# Side-chain replacements in a nanobody directed at an Actinomycetes DUF7008 domain-containing protein

Target, a DUF7008 domain-containing protein (possibly a single domain of it): MIALQEELDWQVYRLYDLLADELTAPAEVVPELKLGERAFEIVLARRIAAGEAESEWFVRHRSTPITELPEHWPAEYRAVVEKRIAVIESNRSLALIERPECKRRWSTEG

Starting binder, a 114-residue nanobody (VHH): DVQLQESGGGLVQAGGSLRLSCAASGSTLSDYTVGWWRQAPGKEREFVARINTGGNIKLADSVKGRFTISIDSAENTLALQMNRLKPEDTAVYYCPAYDSYMYWGQGTQVTVSS

Predicted structure:
Amino acid sequence: MIALQEELDWQVYRLYDLLADELTAPAEVVPELKLGERAFEIVLARRIAAGEAESEWFVRHRSTPITELPEHWPAEYRAVVEKRIAVIESNRSLALIERPECKRRWSTEG
Amino acid sequence: DVQLQESGGGLVQAGGSLRLSCAASGSTLSDYTVGWWRQAPGKEREFVARINTGGNIKLADSVKGRFTISIDSAENTLALQMNRLKPEDTAVYYCPAYDSYMYWGQGTQVTVSS
């Protein structure tokens, strides 16, 4: 579920000309993702840890922030995510979209 | 928020044509990048076409030369003209609108018989 939504978003960025390069991962290497493991969440977690941001995102979604990519992810998937993170940090258009404010909440509350 | 309603699907013989329509309410379609995606049974949703807010069109390679996407701003509708239909075009067709979040309708079924 989370992984499929993540791949859809990165496919849309290329198809809708928000990104020049394709940054989707082959289906066979996409792992199941836990809450907190999307690219924007990792960027947010790193910024909070560096004292560069504050957010209620992880508390509200009861998710665990991570700042390092899990080592159990396939190597090819980790490489794609590193590129996604780099793009979020360097591409102003993507930085504005890959933010908590632009993501659907994962909540039974609606 | 925009609400989307796809229509115009049906059963058609291979080589035939269909025109799908997407009516939007709650917002103006020209404020979104709007498109068509499709999903065959047991497959993931597949990109078909989109038109961005500047009017630029992109089509999937599999439909180039056969499908045309257009907006009617006066009616606030999006259309997909599908010509020379093939059995592999059989799917549920969706007309999502995008403004950094993807809004989906319920879809319309297209069935192409051989």

The site centred on a helical stretch of the target that displayed L8, Q11, V12, L15 and Y16, bordered by the charged R14 and the loop residues D17 and L18. In the starting design, binder framework residues W37 and F47 lay against this helix, as did T33 of CDR1 and Y98 and M102 of CDR3. Binder R50 and K58 of CDR2 met the charged border, while binder S100 and Y101 reached target I97 and R104, respectively.

Residues are numbered sequentially along each chain, not by an antibody scheme. All structures were computed, so every effect on binding is a prediction and not a measurement.

## 1. Y101D

Y101D, in CDR3, brought a predicted loss in binding relative to the starting design. The tyrosine had rested against target R104, whereas the aspartate formed a salt bridge with target R105. An acid might seem well matched to this basic stretch, but the new charge pair apparently did not repay the lost packing or the cost of removing water from a carboxylate. The starting design remained the parent, the best design so far and the basis for the next candidate.

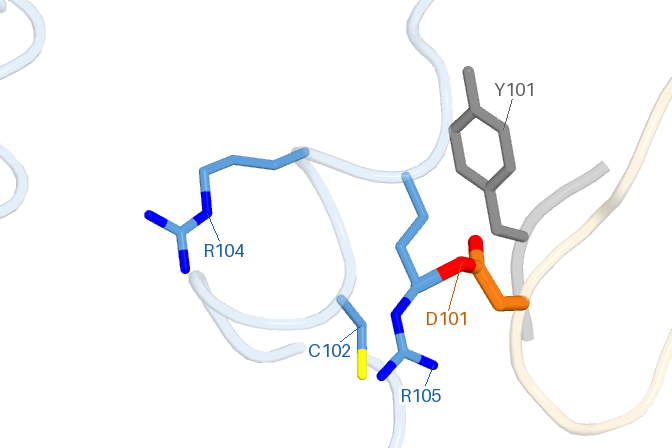
Y101D near target C102, R104 and R105, with the old side chain in gray, the new one in orange and target residues in blue. These views use one predicted model apiece and draw its polar contacts as dashes; a bond that most other predictions lack is treated as absent in the text.

## 2. K58E

Against the parent, the K58E candidate was predicted to bind more strongly. The CDR2 lysine had formed a salt bridge with target D17, touched target L15 and donated hydrogen bonds to the backbone of target R14 and L15, but it had also held a positive charge close to R14. Glutamate gave up those contacts for a salt bridge with R14 itself.

Elsewhere, binder W37 gained packing against target Y16 while binder F47 and R50 lost theirs. Binder E44 reached target L4, and binder R50 came near the like charge of target R14. Turning repulsion into attraction at position 58 plausibly drove the gain, although these wider shifts may have contributed. K58E was carried forward.

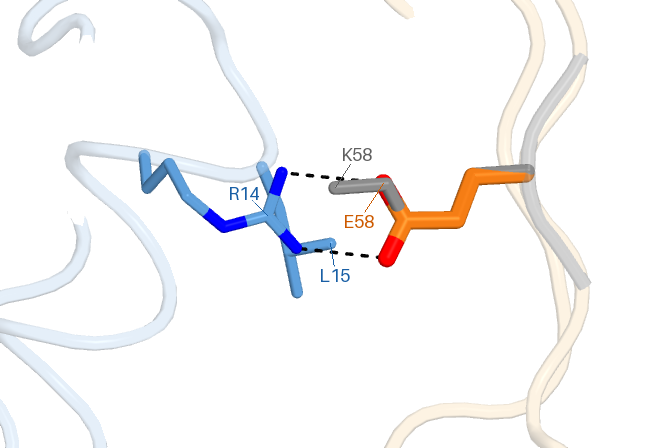
K58E beside target R14 and L15, with the old binder laid onto the new pose.

## 3. P96N

Introducing P96N sharply lowered predicted binding. The CDR3 proline had only grazed target Y16, yet the asparagine candidate could not be placed reliably on the target. So slight a contact did not explain the loss. Proline restricts the backbone, and it may have held the base of the loop in a useful shape.

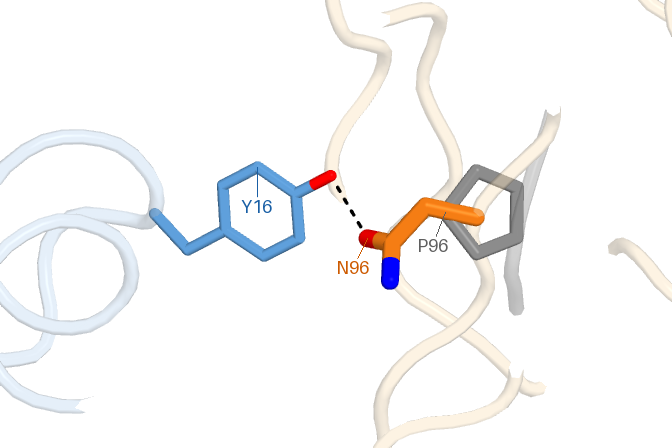
P96N shown with target Y16.

## 4. N52K

By the model's reckoning, the N52K candidate was a far weaker binder than the parent. The CDR2 asparagine had made a hydrogen bond to target D17, and no dependable complex emerged with lysine. Lysine could in principle pair with that aspartate, but its long side chain may not have fitted a space suited to a short amide.

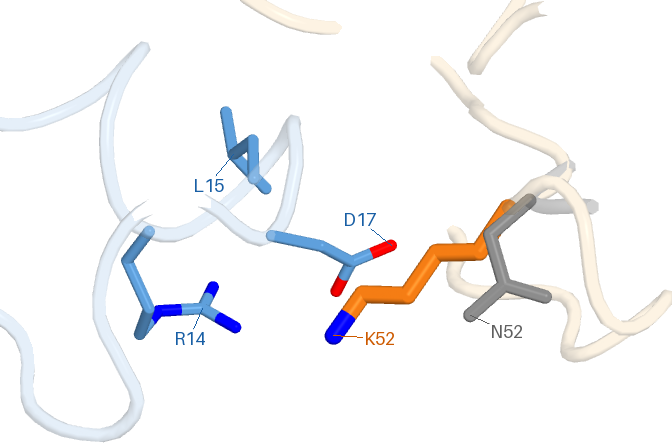
N52K near target R14, L15 and D17, with the variant laid onto the parent's pose.

## 5. N52Y

With N52Y, the computed affinity fell steeply. No well-defined binding mode remained to show whether the hydrogen bond to target D17 survived. Tyrosine can also donate a hydrogen bond, but from the far end of a bulky ring. Together with N52K, this suggested that position 52 needed a compact side chain as well as a donor.

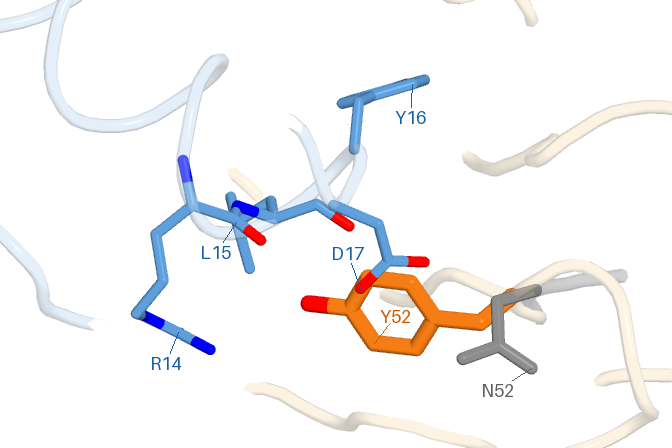
N52Y near target R14, L15, Y16 and D17, superimposed on the parent's pose.

## 6. E58Y

As for E58Y, the binder ended up with weaker predicted binding. The salt bridge from CDR2 to target R14 disappeared, and the tyrosine only brushed target L15. The shifts that had accompanied K58E also reversed: binder F47 and R50 returned to target Y16, binder W37 lost its packing there, binder E44 left target L4, and binder R50 moved away from target R14.

Since a neutral residue did not match glutamate, the negative charge probably had value beyond simply removing the lysine. The parent kept E58.

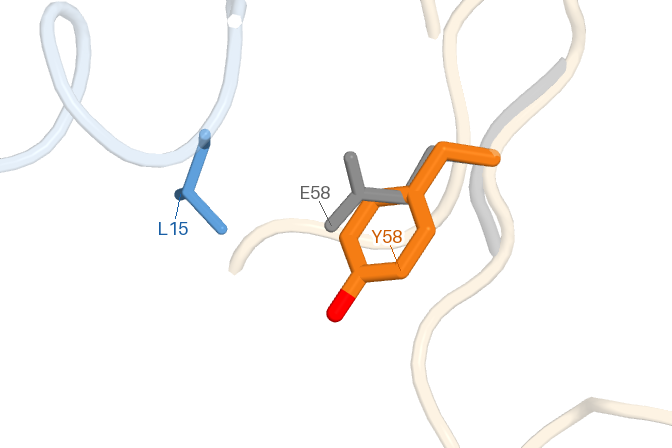
E58Y beside target L15, with the old binder laid onto the new pose.

## 7. Y101R

The predicted consequence of Y101R for complex formation was a gain. In the K58E parent, this CDR3 tyrosine had lain against target R105, W106 and E109 and hydrogen-bonded to the W106 backbone. Arginine made only glancing contact with target C102 and R104. Binder Y103 also lost its hydrogen bond and packing with target R105, and binder W37 lost its packing against target Y16.

The contacts did not explain the improvement, although they suggested that a grip on the target's C-terminal stretch was dispensable. Y101R was carried forward, making K58E+Y101R the parent.

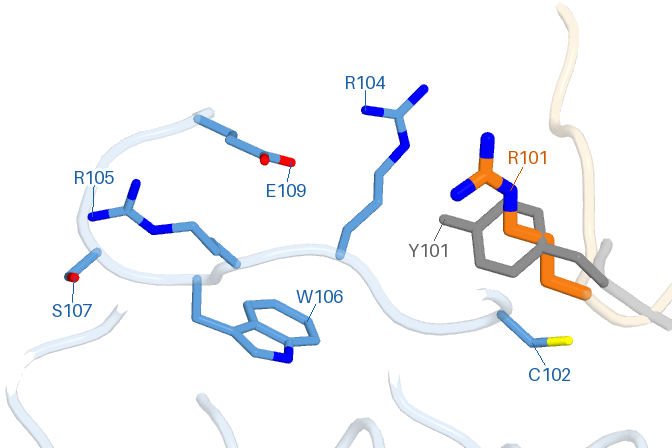
Y101R with target C102, R104, R105, W106, S107 and E109.

## 8. P96F

Compared with the new parent, P96F was much weaker in predicted binding. A phenyl ring might have enlarged the marginal contact between the CDR3 proline and target Y16, but the candidate had no convincing docked arrangement. A hydrophobic residue thus did no more to rescue the position than the polar asparagine had, consistent with a role for proline in shaping the backbone.

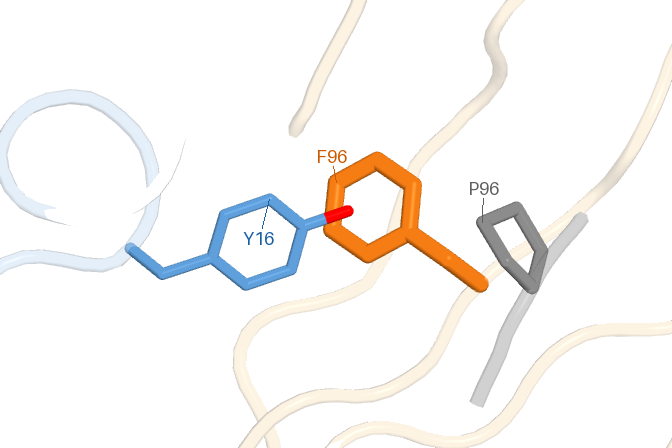
P96F next to target Y16, with the variant placed on the parent's pose.

## 9. T33D

Introducing T33D greatly reduced modelled binding. The CDR1 threonine had sat against target Y16, and with aspartate the binder's position became uncertain. A carboxylate is costly to bury against an aromatic ring, and the nearby target D17 may have repelled it as well.

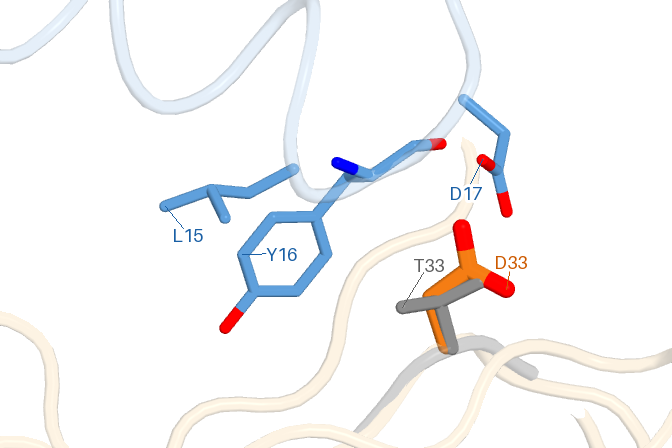
T33D near target L15, Y16 and D17, overlaid on the parent's pose.

## 10. G35Y

The G35Y candidate was computed to be a far weaker binder than the parent. This CDR1 glycine had been in marginal contact with target Y16, and no trustworthy complex was obtained with tyrosine. Having no side chain, glycine probably left room for the target helix to approach, and a large ring would have occupied that room.

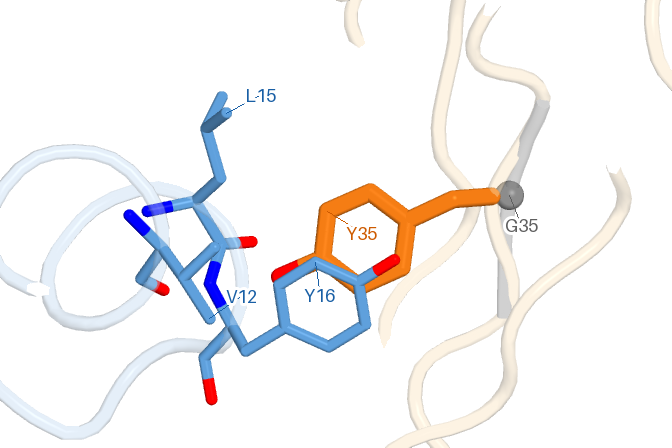
G35Y near target V12, L15 and Y16, with the variant laid onto the parent's pose.

## 11. M102L

With M102L, predicted affinity dropped sharply. Leucine touched target V12 and Y16 just as the CDR3 methionine had, so the contacts alone did not account for the result. The flexible, unbranched methionine may have fitted between these residues in a way that branched leucine could not. Preserving hydrophobic character was not enough here.

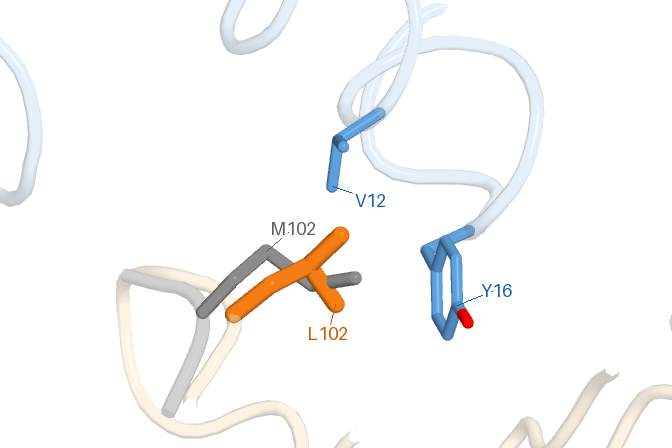
M102L against target V12 and Y16.

## 12. R50Y

R50Y left the binder with much poorer predicted binding. The CDR2 arginine had formed a salt bridge with target D17 and a hydrogen bond to the backbone of target L15, despite lying close to the positive target R14. The tyrosine candidate had no reliable placement. Those polar interactions were probably worth more than any relief from charge repulsion.

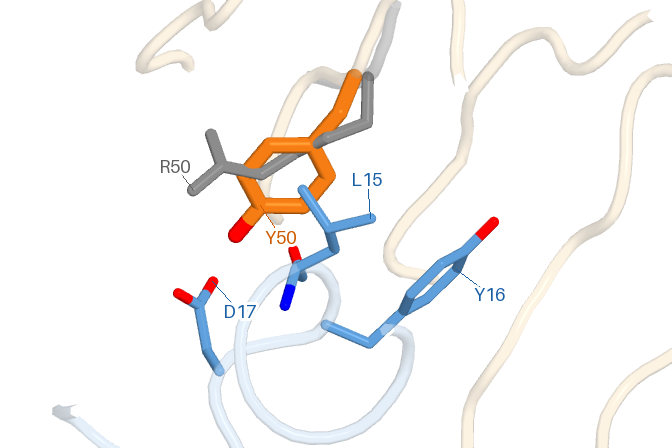
R50Y near target L15, Y16 and D17, superimposed on the parent's pose.

## 13. Y98L

Y98L produced a loss in predicted binding. Like the CDR3 tyrosine, leucine lay against target V12, Y16 and L18. Binder W37 regained packing with target Y16, but binder N52 lost its hydrogen bond to target D17. Either that lost bond or poorer coverage of the hydrophobic patch by the smaller side chain could have caused the decline.

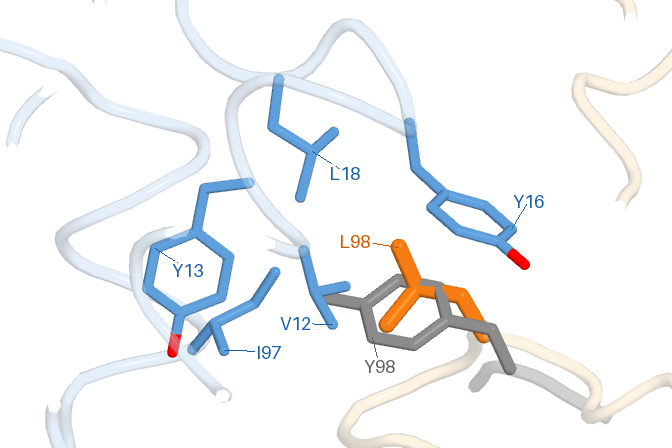
Y98L among target V12, Y13, Y16, L18 and I97.

## 14. P96A

Relative to the parent, P96A was predicted to bind far more weakly. Where the CDR3 proline had lightly touched target Y16, alanine gave no credible binding geometry. Because alanine is small, excess bulk could not explain all the losses at this position. The polar, aromatic and small replacements all removed the proline ring, making its shape or backbone constraint the likeliest requirement.

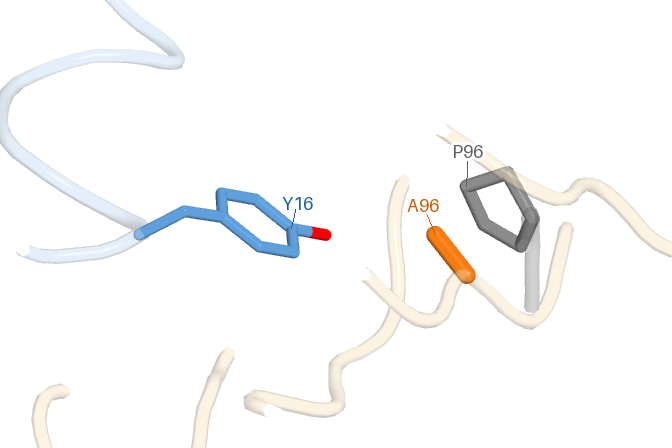
P96A next to target Y16, overlaid on the parent's pose.

## 15. R50H

Introducing R50H lowered computed binding by a wide margin, and the arrangement of the complex was left unresolved. Histidine is shorter than arginine and mostly uncharged at neutral pH. It probably could not reproduce the salt bridge from CDR2 to target D17 while also reaching the backbone of target L15.

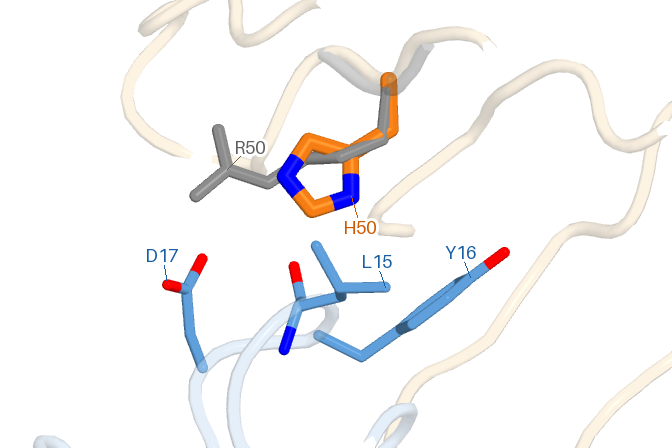
R50H near target L15, Y16 and D17, with the variant placed on the parent's pose.

## 16. R50A

The model rated the R50A candidate a much weaker binder than the parent. Alanine removed the group that had engaged target D17 and the target L15 backbone, and no clear binding mode was found. With a small side chain faring badly alongside tyrosine and histidine, loss of arginine's reach and charge was a better common explanation than crowding.

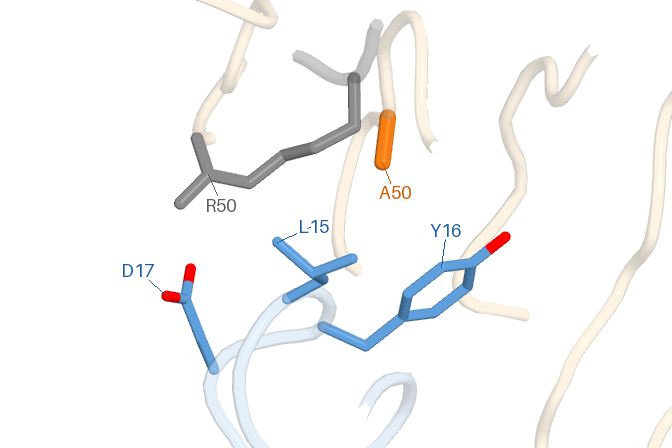
R50A shown with target L15, Y16 and D17.

## 17. T33F

With T33F, the expected affinity fell far below that of the parent. Phenylalanine might have stacked on target Y16, which the CDR1 threonine had contacted, but the candidate could not be docked with any certainty. Taken with T33D, this suggested a tight space that suited a small, uncharged side chain.

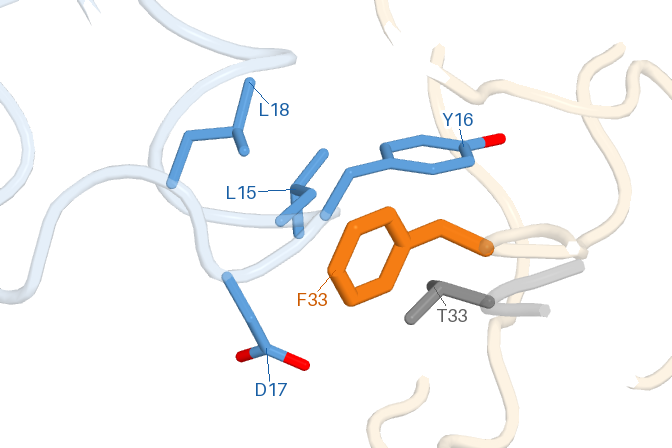
T33F near target L15, Y16, D17 and L18, superimposed on the parent's pose.

## Final design

The best design was K58E+Y101R. It was predicted to bind better than the starting nanobody, with moderate confidence in the modelled interface.

Final sequence: DVQLQESGGGLVQAGGSLRLSCAASGSTLSDYTVGWWRQAPGKEREFVARINTGGNIELADSVKGRFTISIDSAENTLALQMNRLKPEDTAVYYCPAYDSRMYWGQGTQVTVSS

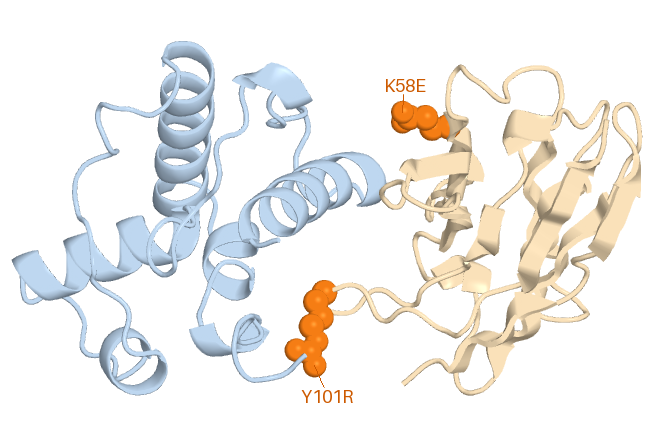
The whole final complex, with the target in pale blue, the binder in pale orange and the K58E and Y101R side chains as orange spheres.

## What this target wants from a binder

The predictions favored a close-fitting, largely hydrophobic surface around target V12, L15 and Y16. Binder W37 spanned the helix and hydrogen-bonded to target Y16, while binder F47 covered target L15 and binder E44 touched target L4, although none of these was varied. The preferred binder side chains around target Y16 were a small threonine at 33, an aromatic tyrosine at 98 and a flexible methionine at 102.

At the charged border, the predictions favored arginine at binder position 50 and a compact asparagine at 52 for target D17, with glutamate at 58 for target R14. At binder position 101, arginine was preferred to tyrosine for reasons the contacts did not reveal, and aspartate was unfavorable in the starting design.

The predictions argued against bulk at binder positions 33, 35 and 52, an acid at 33, leucine at 98 or 102, and replacing R50 or P96. They also favored keeping binder G35 and P96 despite their minimal contact with the target, probably because glycine left space for the helix and proline held the loop in shape.